Sequence changes in an antibody Fv designed against CsrA

The target was the translational regulator CsrA: MLVLSRKNNESIMLGKDIEIKILGIEDGKVKLGIEAPKDVEIYRKEIYLEIQEENKAASEQKQDWSQLKGLFTKK

The starting Fv, numbered sequentially along each chain (prefixed H: and L:, with target residues unprefixed), was: VH: QVQLQQPGTDLVKPGASVKLSCKASGYFINNLALHWVKQRPGQGLEWIGNIDFYDGDINQNEKFKNKATLTVDKSSSTAYMHLSSLTSEDSAVYYCAIDLTSTLYWGQGTTLTVSS VL: DIVMTQSQKFMSTSVGDRVSVTCKASQNIGRHVAWYQQKPGQSPKALIYSASRRDSGVPDRFTGSGSGTDFTLTISDVQSEDLTEYFCEQTGFLLWTFGGGTKLEIK

Here is the predicted structure of the unmutated complex.
């Protein structure tokens, strides 16, 4: 695991197209600004895990998952 | 696909309060922040603030600190903006918008008219 | 607060021309600029994000450029439907701010 320290309004780059910026640090909370191409999926981990559980349930019910994934990946 | 529903118009008297609503629908709305933007006739856009559907966290323009109060009802996926002590300066179109990876997707706006 | 300045409120152009709308930030904001189009009576529509990336479904004639403090939206081969208003927005710092807008008019 790479470990970096950043102050308010400082950033890290993931490759050349993704920037994560520290917008605020207070009360045990870090506010992140994330600039990325629209085809990069960005979720809170908790929401990502919910998506994975819904994918599993939809697959077991033999639903057409590709239609739902289009909604997630574009917006 | 995410959709935003706002009432088209609201007419109120000076000194009153109003609660504007924005209902969001679509998948994963709890991953989104909802923004409010004011546009007075013939003027530009002014960011009021945002509120996170996930935990109710707020970032707000200090100009509106004593004018606007932002809330969400997570169970109905509805954001609210309460505007107090209304004056003619509050007459504007109020947009809600959601942050969809680097850009905003805008509702149709509510035209608020503050008049005797 | 970061002030976004669009120095020209109105610009005259003709169908088929090339026009550039400018936006200047009061401090370095990197590439954290979005551009929006707003037609009369409609809500804003996203055109450009991250200074130069086109939003989905936006025609190739719309291009964004710049970084730091100076940003440009260029419209090549102007169409009649492009004769409307354009706003820049900074998204790099909390308290997001918009430019004052630039209206493109028929010459």

All structures and effects were computed predictions, and none was measured in the laboratory.

The first mutant, L:G92R, was predicted to weaken binding. The glycine backbone in CDR-L3 had hydrogen-bonded to K21. Arginine engaged N9 instead, leaving K21 to L:T91 and L:H32, while L:Y49 and L:R53 lost their packing on P37, a possible source of the penalty. The starting design remained the parent sequence.

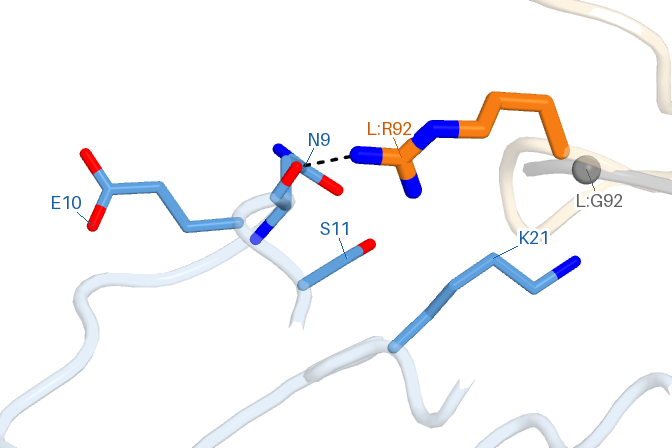
L:G92R near N9 and K21, with the old side chain gray, the new one orange and target residues blue. Here and below, any dashes link polar atoms that lie close in one sampled model; a bond that most other predictions lack is treated as absent in the text.

In CDR-L2, L:S50Y was predicted to be helpful. Serine had hydrogen-bonded to E35, whereas tyrosine bonded to E19 and lay against both glutamates, with H:S102 now bonding to E35. The ring probably covered this acidic patch more fully. The edit entered the parent sequence.

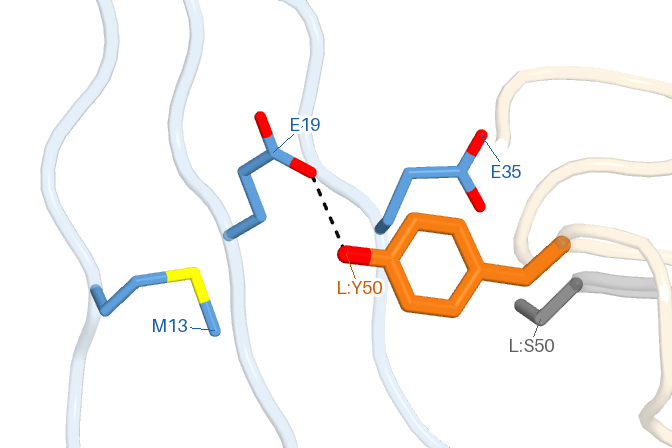
L:S50Y with M13, E19 and E35.

Combining H:Y54L, H:D57E, L:G92M and L:L94F was predicted to be very harmful. In CDR-H2, leucine kept the tyrosine's contact with R44 but lost I47, and glutamate preserved the salt bridge to K29. In CDR-L3, methionine added packing on K21, but phenylalanine only grazed L23, where leucine had rested. Poorer hydrophobic contact may explain the result, and the mutant was dropped.

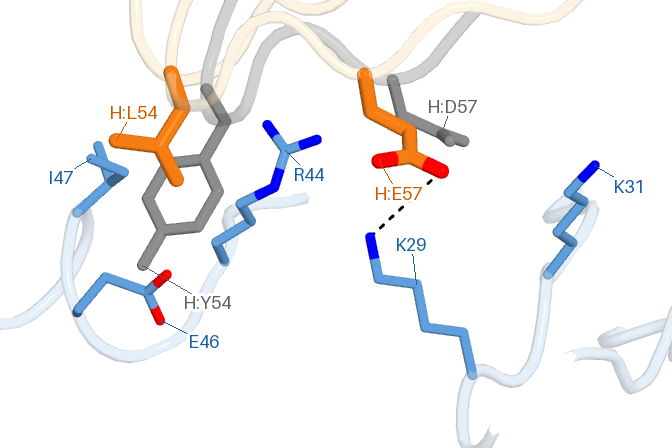
H:Y54L and H:D57E with K29, R44 and I47.

The mutant carrying H:F28Y, H:F53L, H:S102G and L:H32F was predicted to strengthen binding. In CDR-H1, H:F28 had lain against Y43 and I51; tyrosine lay along the helix at I47, E50 and I51 and added a hydrogen bond to E54. In CDR-L1, L:F32 gave up histidine's hydrogen bonds to E19 and E35 but packed against both and K21. H:G102 lost the bond to E35, and H:53 made no lasting contact either way. No edit could be credited alone, and all four were kept.

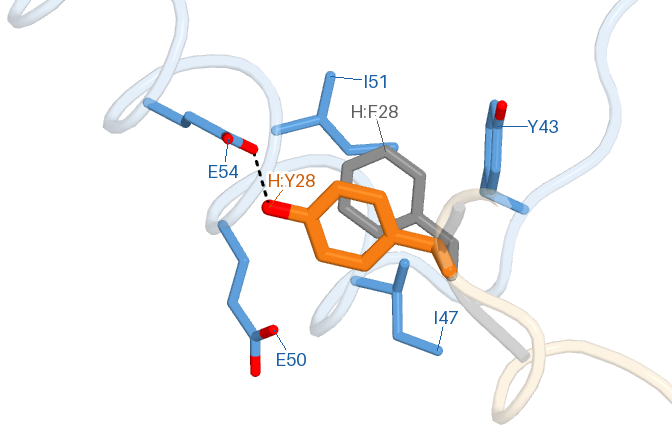
H:F28Y with I47, E50, I51 and E54.

Together, H:Y28W, H:D55R, H:T103A and L:R53K were predicted to weaken binding greatly. The mutant could not be placed reliably, so its contacts were unknown. The replaced residues had bonded to E54, K29, K38 and D17, respectively, and arginine at H:55 might have repelled K29. The parent sequence was retained.

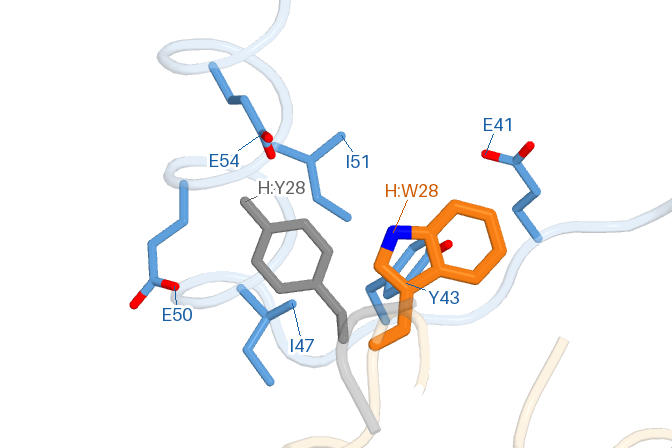
H:Y28W laid onto the parent's pose, near I47, I51 and E54.

A large loss of binding was predicted for H:Y28I, H:T101D, H:G102D and L:F32W, which were discarded. Isoleucine lost the tyrosine's hold on the helix. In CDR-H3, H:D101 lost contact with A36 and K38, and H:D102 brought a negative charge close to E35, a likely repulsion. Tryptophan gained a hydrogen bond to E19, but H:T103 and L:Y49 lost theirs to K38.

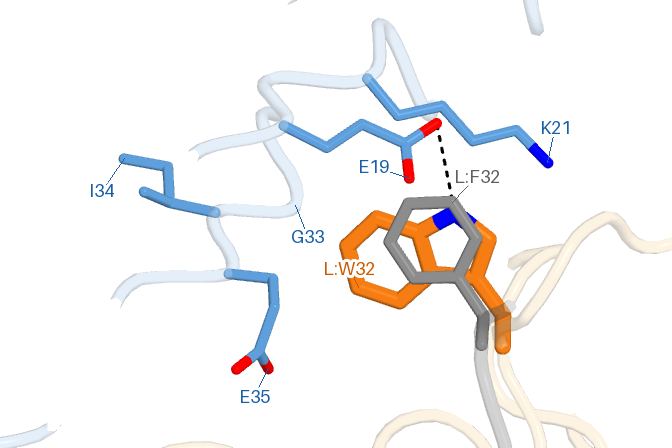
L:F32W with E19, K21, G33 and E35.

The set H:Y27W, H:N31D, H:D52Y and H:Y54E was predicted to be severely harmful. H:N31 had hydrogen-bonded to the backbone of I42 and R44; aspartate, lacking the amide donor, formed a salt bridge with R44 instead. Both CDR-H2 positions let go of R44, and the previously peripheral H:27 reached F72. Disruption around R44 was a plausible cause, and none of the edits was kept.

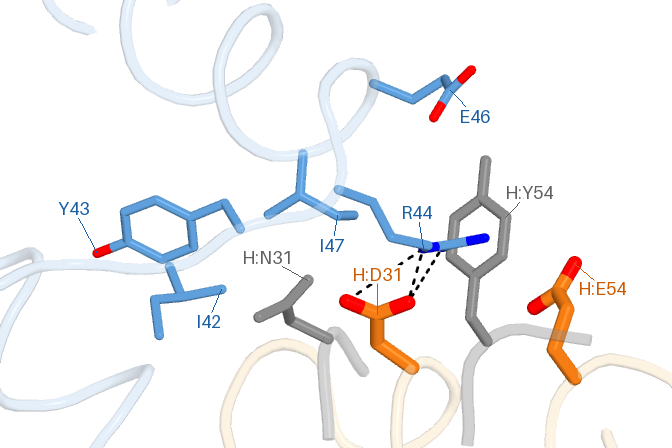
H:N31D and H:Y54E with I42, R44 and I47.

Next, H:L32Y, H:T103S, L:Y49R and L:F93S were jointly predicted to be helpful. The framework residue L:Y49 had contacted K38, whereas arginine formed a salt bridge with E35 and bonded to the A36 backbone, as L:R53 now also did. H:Y32 only brushed the target, and the serines gave up contacts with K38 and N9. Charge pairing at E35 may have outweighed these losses, although it was not tested alone. This mutant became the parent sequence.

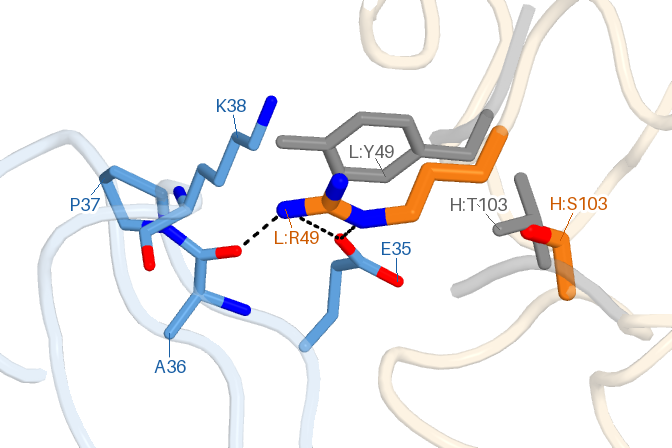
L:Y49R and H:T103S with E35, A36 and K38.

Binding was predicted to weaken sharply with H:Y32R, H:D55N, L:F32M and L:Y50S. H:32 stayed marginal, but neutralizing H:D55 removed its salt bridge to K29. Methionine traded K21 for E35, serine no longer reached E19, and the salt bridges from H:D57 to K31 and L:R49 to E35 disappeared. The parent sequence stood.

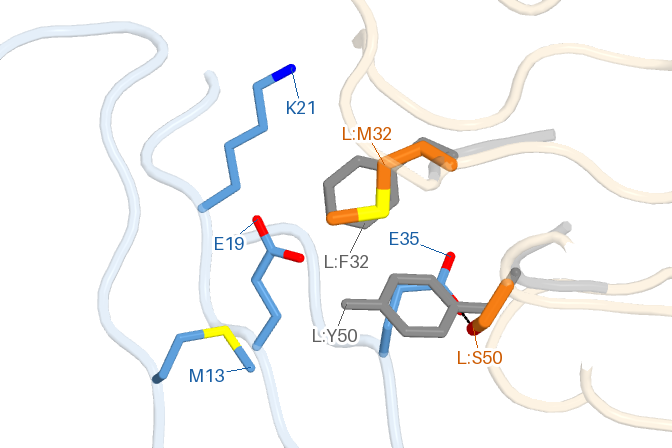
L:F32M and L:Y50S with E19, K21 and E35.

The combination of H:Y28W, H:Y32E, H:D57N and L:Y50F was predicted to be very harmful and was set aside. Tryptophan lost the helix contacts, perhaps through its bulk, and H:E32 scarcely met R44. Asparagine gave up the salt bridges to K29 and K31, while phenylalanine kept the tyrosine's packing but had no hydroxyl to offer E19.

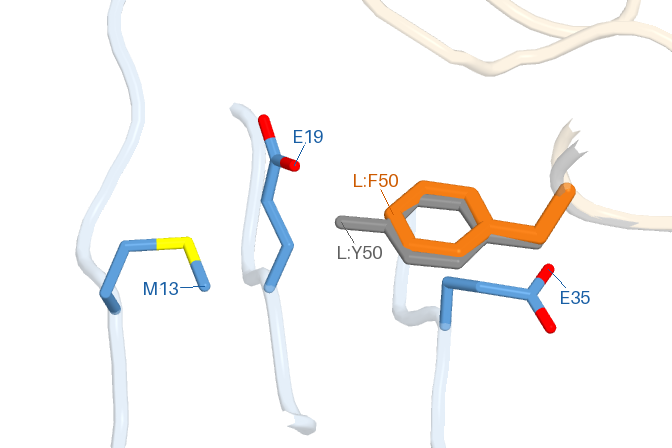
L:Y50F with M13, E19 and E35.

With H:N31W, H:I58Y, H:N59D and L:Y50K, predicted binding weakened greatly. H:D59 and L:K50 turned hydrogen bonds into salt bridges with K31 and E19, and H:58 remained peripheral. However, tryptophan lost the asparagine's bonds to the target backbone, the pose shifted, and H:Y28 parted from I47 and E54. The large ring may not have fitted, and the mutant was rejected.

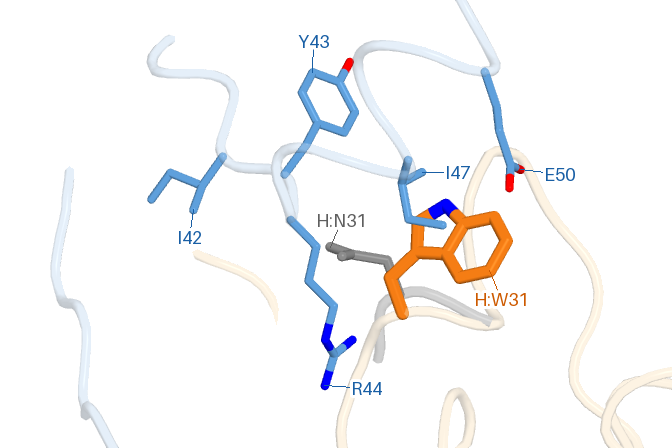
H:N31W with I42, Y43, R44 and I47.

The edits H:Y28F, H:D52N, L:F32V and L:G92E were predicted to be strongly harmful and were not retained. Phenylalanine lost the hydrogen bond to E54, asparagine reduced the R44 salt bridge to a hydrogen bond, and valine touched E35 in place of E19 and K21. Although L:E92 paired with K21, H:D55 switched from K29 to R44 and H:D57 lost its bridge to K31.

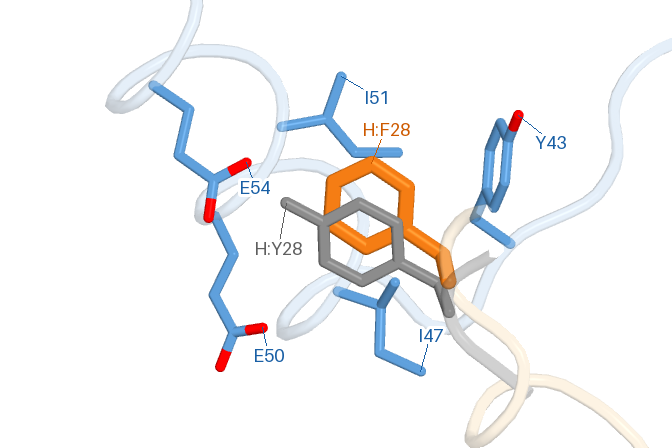
H:Y28F with I47, I51 and E54.

Introducing H:Y28I, H:D52Q, L:F32Q and L:Y50D was predicted to weaken binding severely. No dependable pose emerged to explain this. The edits removed aromatic interface residues and a charged partner of R44, and aspartate at L:50 might have repelled E19 and E35. The parent sequence was unchanged.

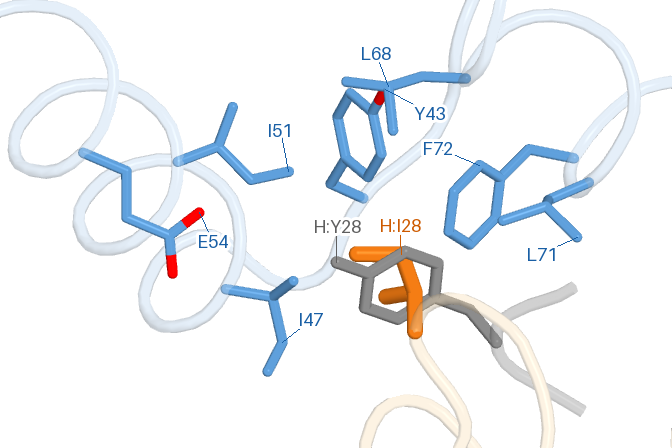
H:Y28I with I47, I51, E54 and L71.

The single CDR-H1 edit H:N30R was predicted to be harmless, with no clear gain. Asparagine had skimmed R44 and I47, while arginine lay against I47 and formed a salt bridge with E50. The added contacts did not explain the lack of change, and the edit was not adopted.

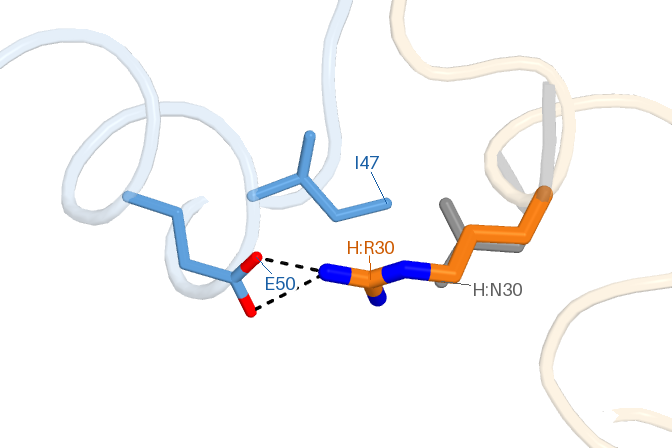
H:N30R with I47 and E50.

In CDR-H3, H:T101R left predicted binding about the same and was not carried forward. Threonine had hardly touched E35; arginine bonded to the backbone of A36, P37 and V40 and rested on I42. The cost of ordering and desolvating a long, charged side chain may have offset these contacts.

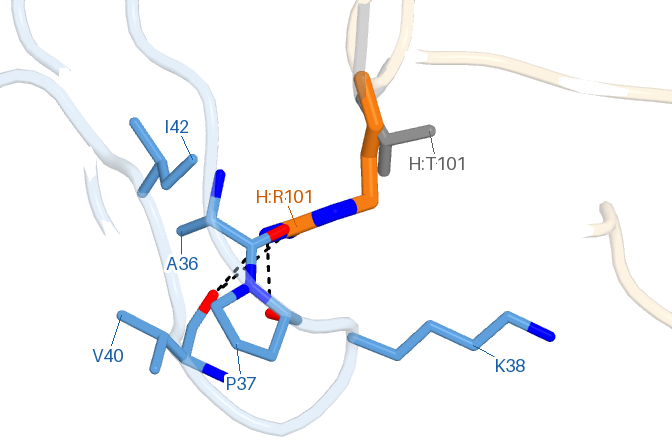
H:T101R with A36, P37, V40 and I42.

In CDR-H2, H:D57S was predicted to be harmless. A hydrogen bond to K29 replaced the salt bridges to K29 and K31, suggesting that this charge was dispensable, perhaps because H:D55 still paired with K29. With no clear gain, the parent sequence kept aspartate.

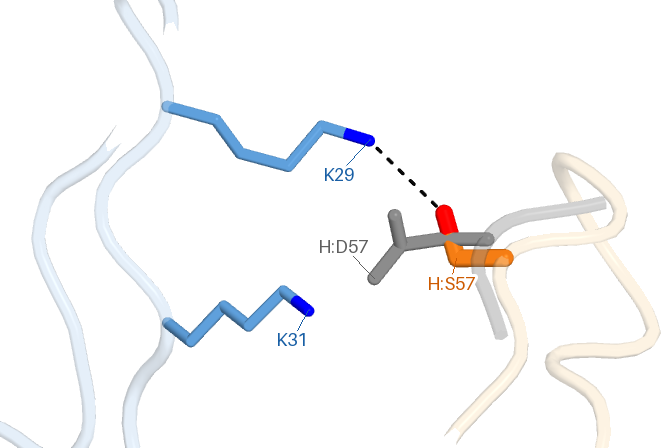
H:D57S with K29 and K31.

The mutant combining H:N31Y, H:D57N, L:Y50F and L:S93R was predicted to be very harmful and was discarded. Its placement was too uncertain for contacts to be read. In the parent, L:S93 was peripheral and the H:D57 charge seemed dispensable, so loss of the H:N31 amide or L:Y50 hydroxyl was a reasonable but unproven explanation.

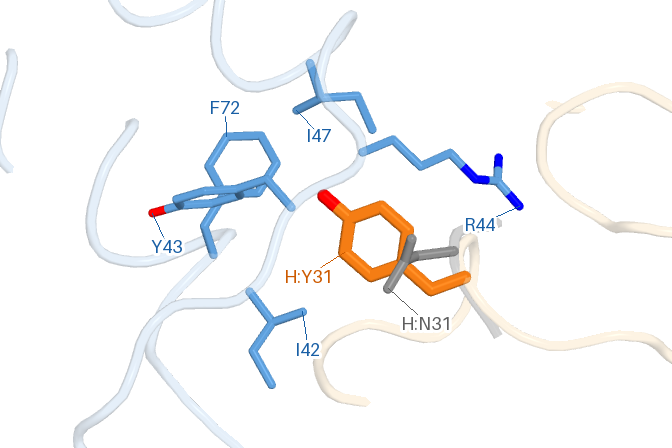
H:N31Y with I42, Y43, R44 and I47.

The best design therefore carried H:F28Y, H:L32Y, H:F53L, H:S102G, H:T103S, L:H32F, L:Y49R, L:S50Y and L:F93S. Its interface was modelled with confidence, and it was predicted to bind far better than the starting Fv.

Its sequence was: VH: QVQLQQPGTDLVKPGASVKLSCKASGYYINNYALHWVKQRPGQGLEWIGNIDLYDGDINQNEKFKNKATLTVDKSSSTAYMHLSSLTSEDSAVYYCAIDLTGSLYWGQGTTLTVSS VL: DIVMTQSQKFMSTSVGDRVSVTCKASQNIGRFVAWYQQKPGQSPKALIRYASRRDSGVPDRFTGSGSGTDFTLTISDVQSEDLTEYFCEQTGSLLWTFGGGTKLEIK

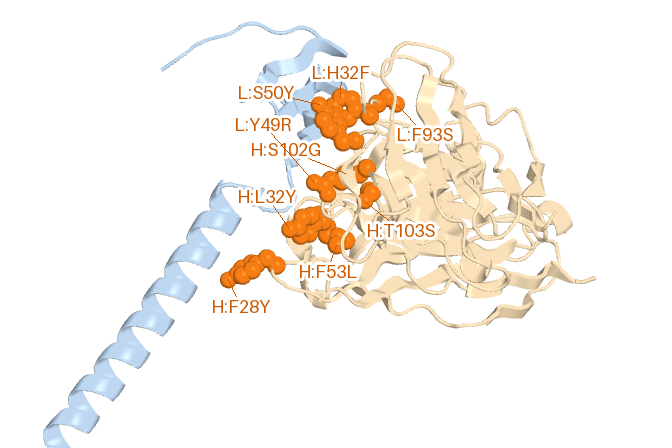
The final complex, with CsrA pale blue, the Fv pale orange and side chains that differ from the start as orange spheres.

Overall, the predictions favored aromatic and basic light-chain residues around E19, K21 and E35: tyrosine at L:50, phenylalanine at L:32, and arginines at L:49 and L:53. Only L:Y50 was helpful as an isolated edit, so the other preferences were inferred from combinations and contacts. On the heavy chain, they favored tyrosine at H:28 against I47, I51 and E54, asparagine at H:31 for the I42 and R44 backbone, aspartates at H:52 and H:55 for R44 and K29, and tyrosine at H:54 across R44 and I47.

The predictions disfavored replacing L:G92 with long side chains and, within combined mutants, bulky rings at H:31, tryptophan or isoleucine at H:28, non-aromatic residues at L:32, and acids beside E35. Extra contacts from arginine at H:30 or H:101 brought no clear predicted benefit.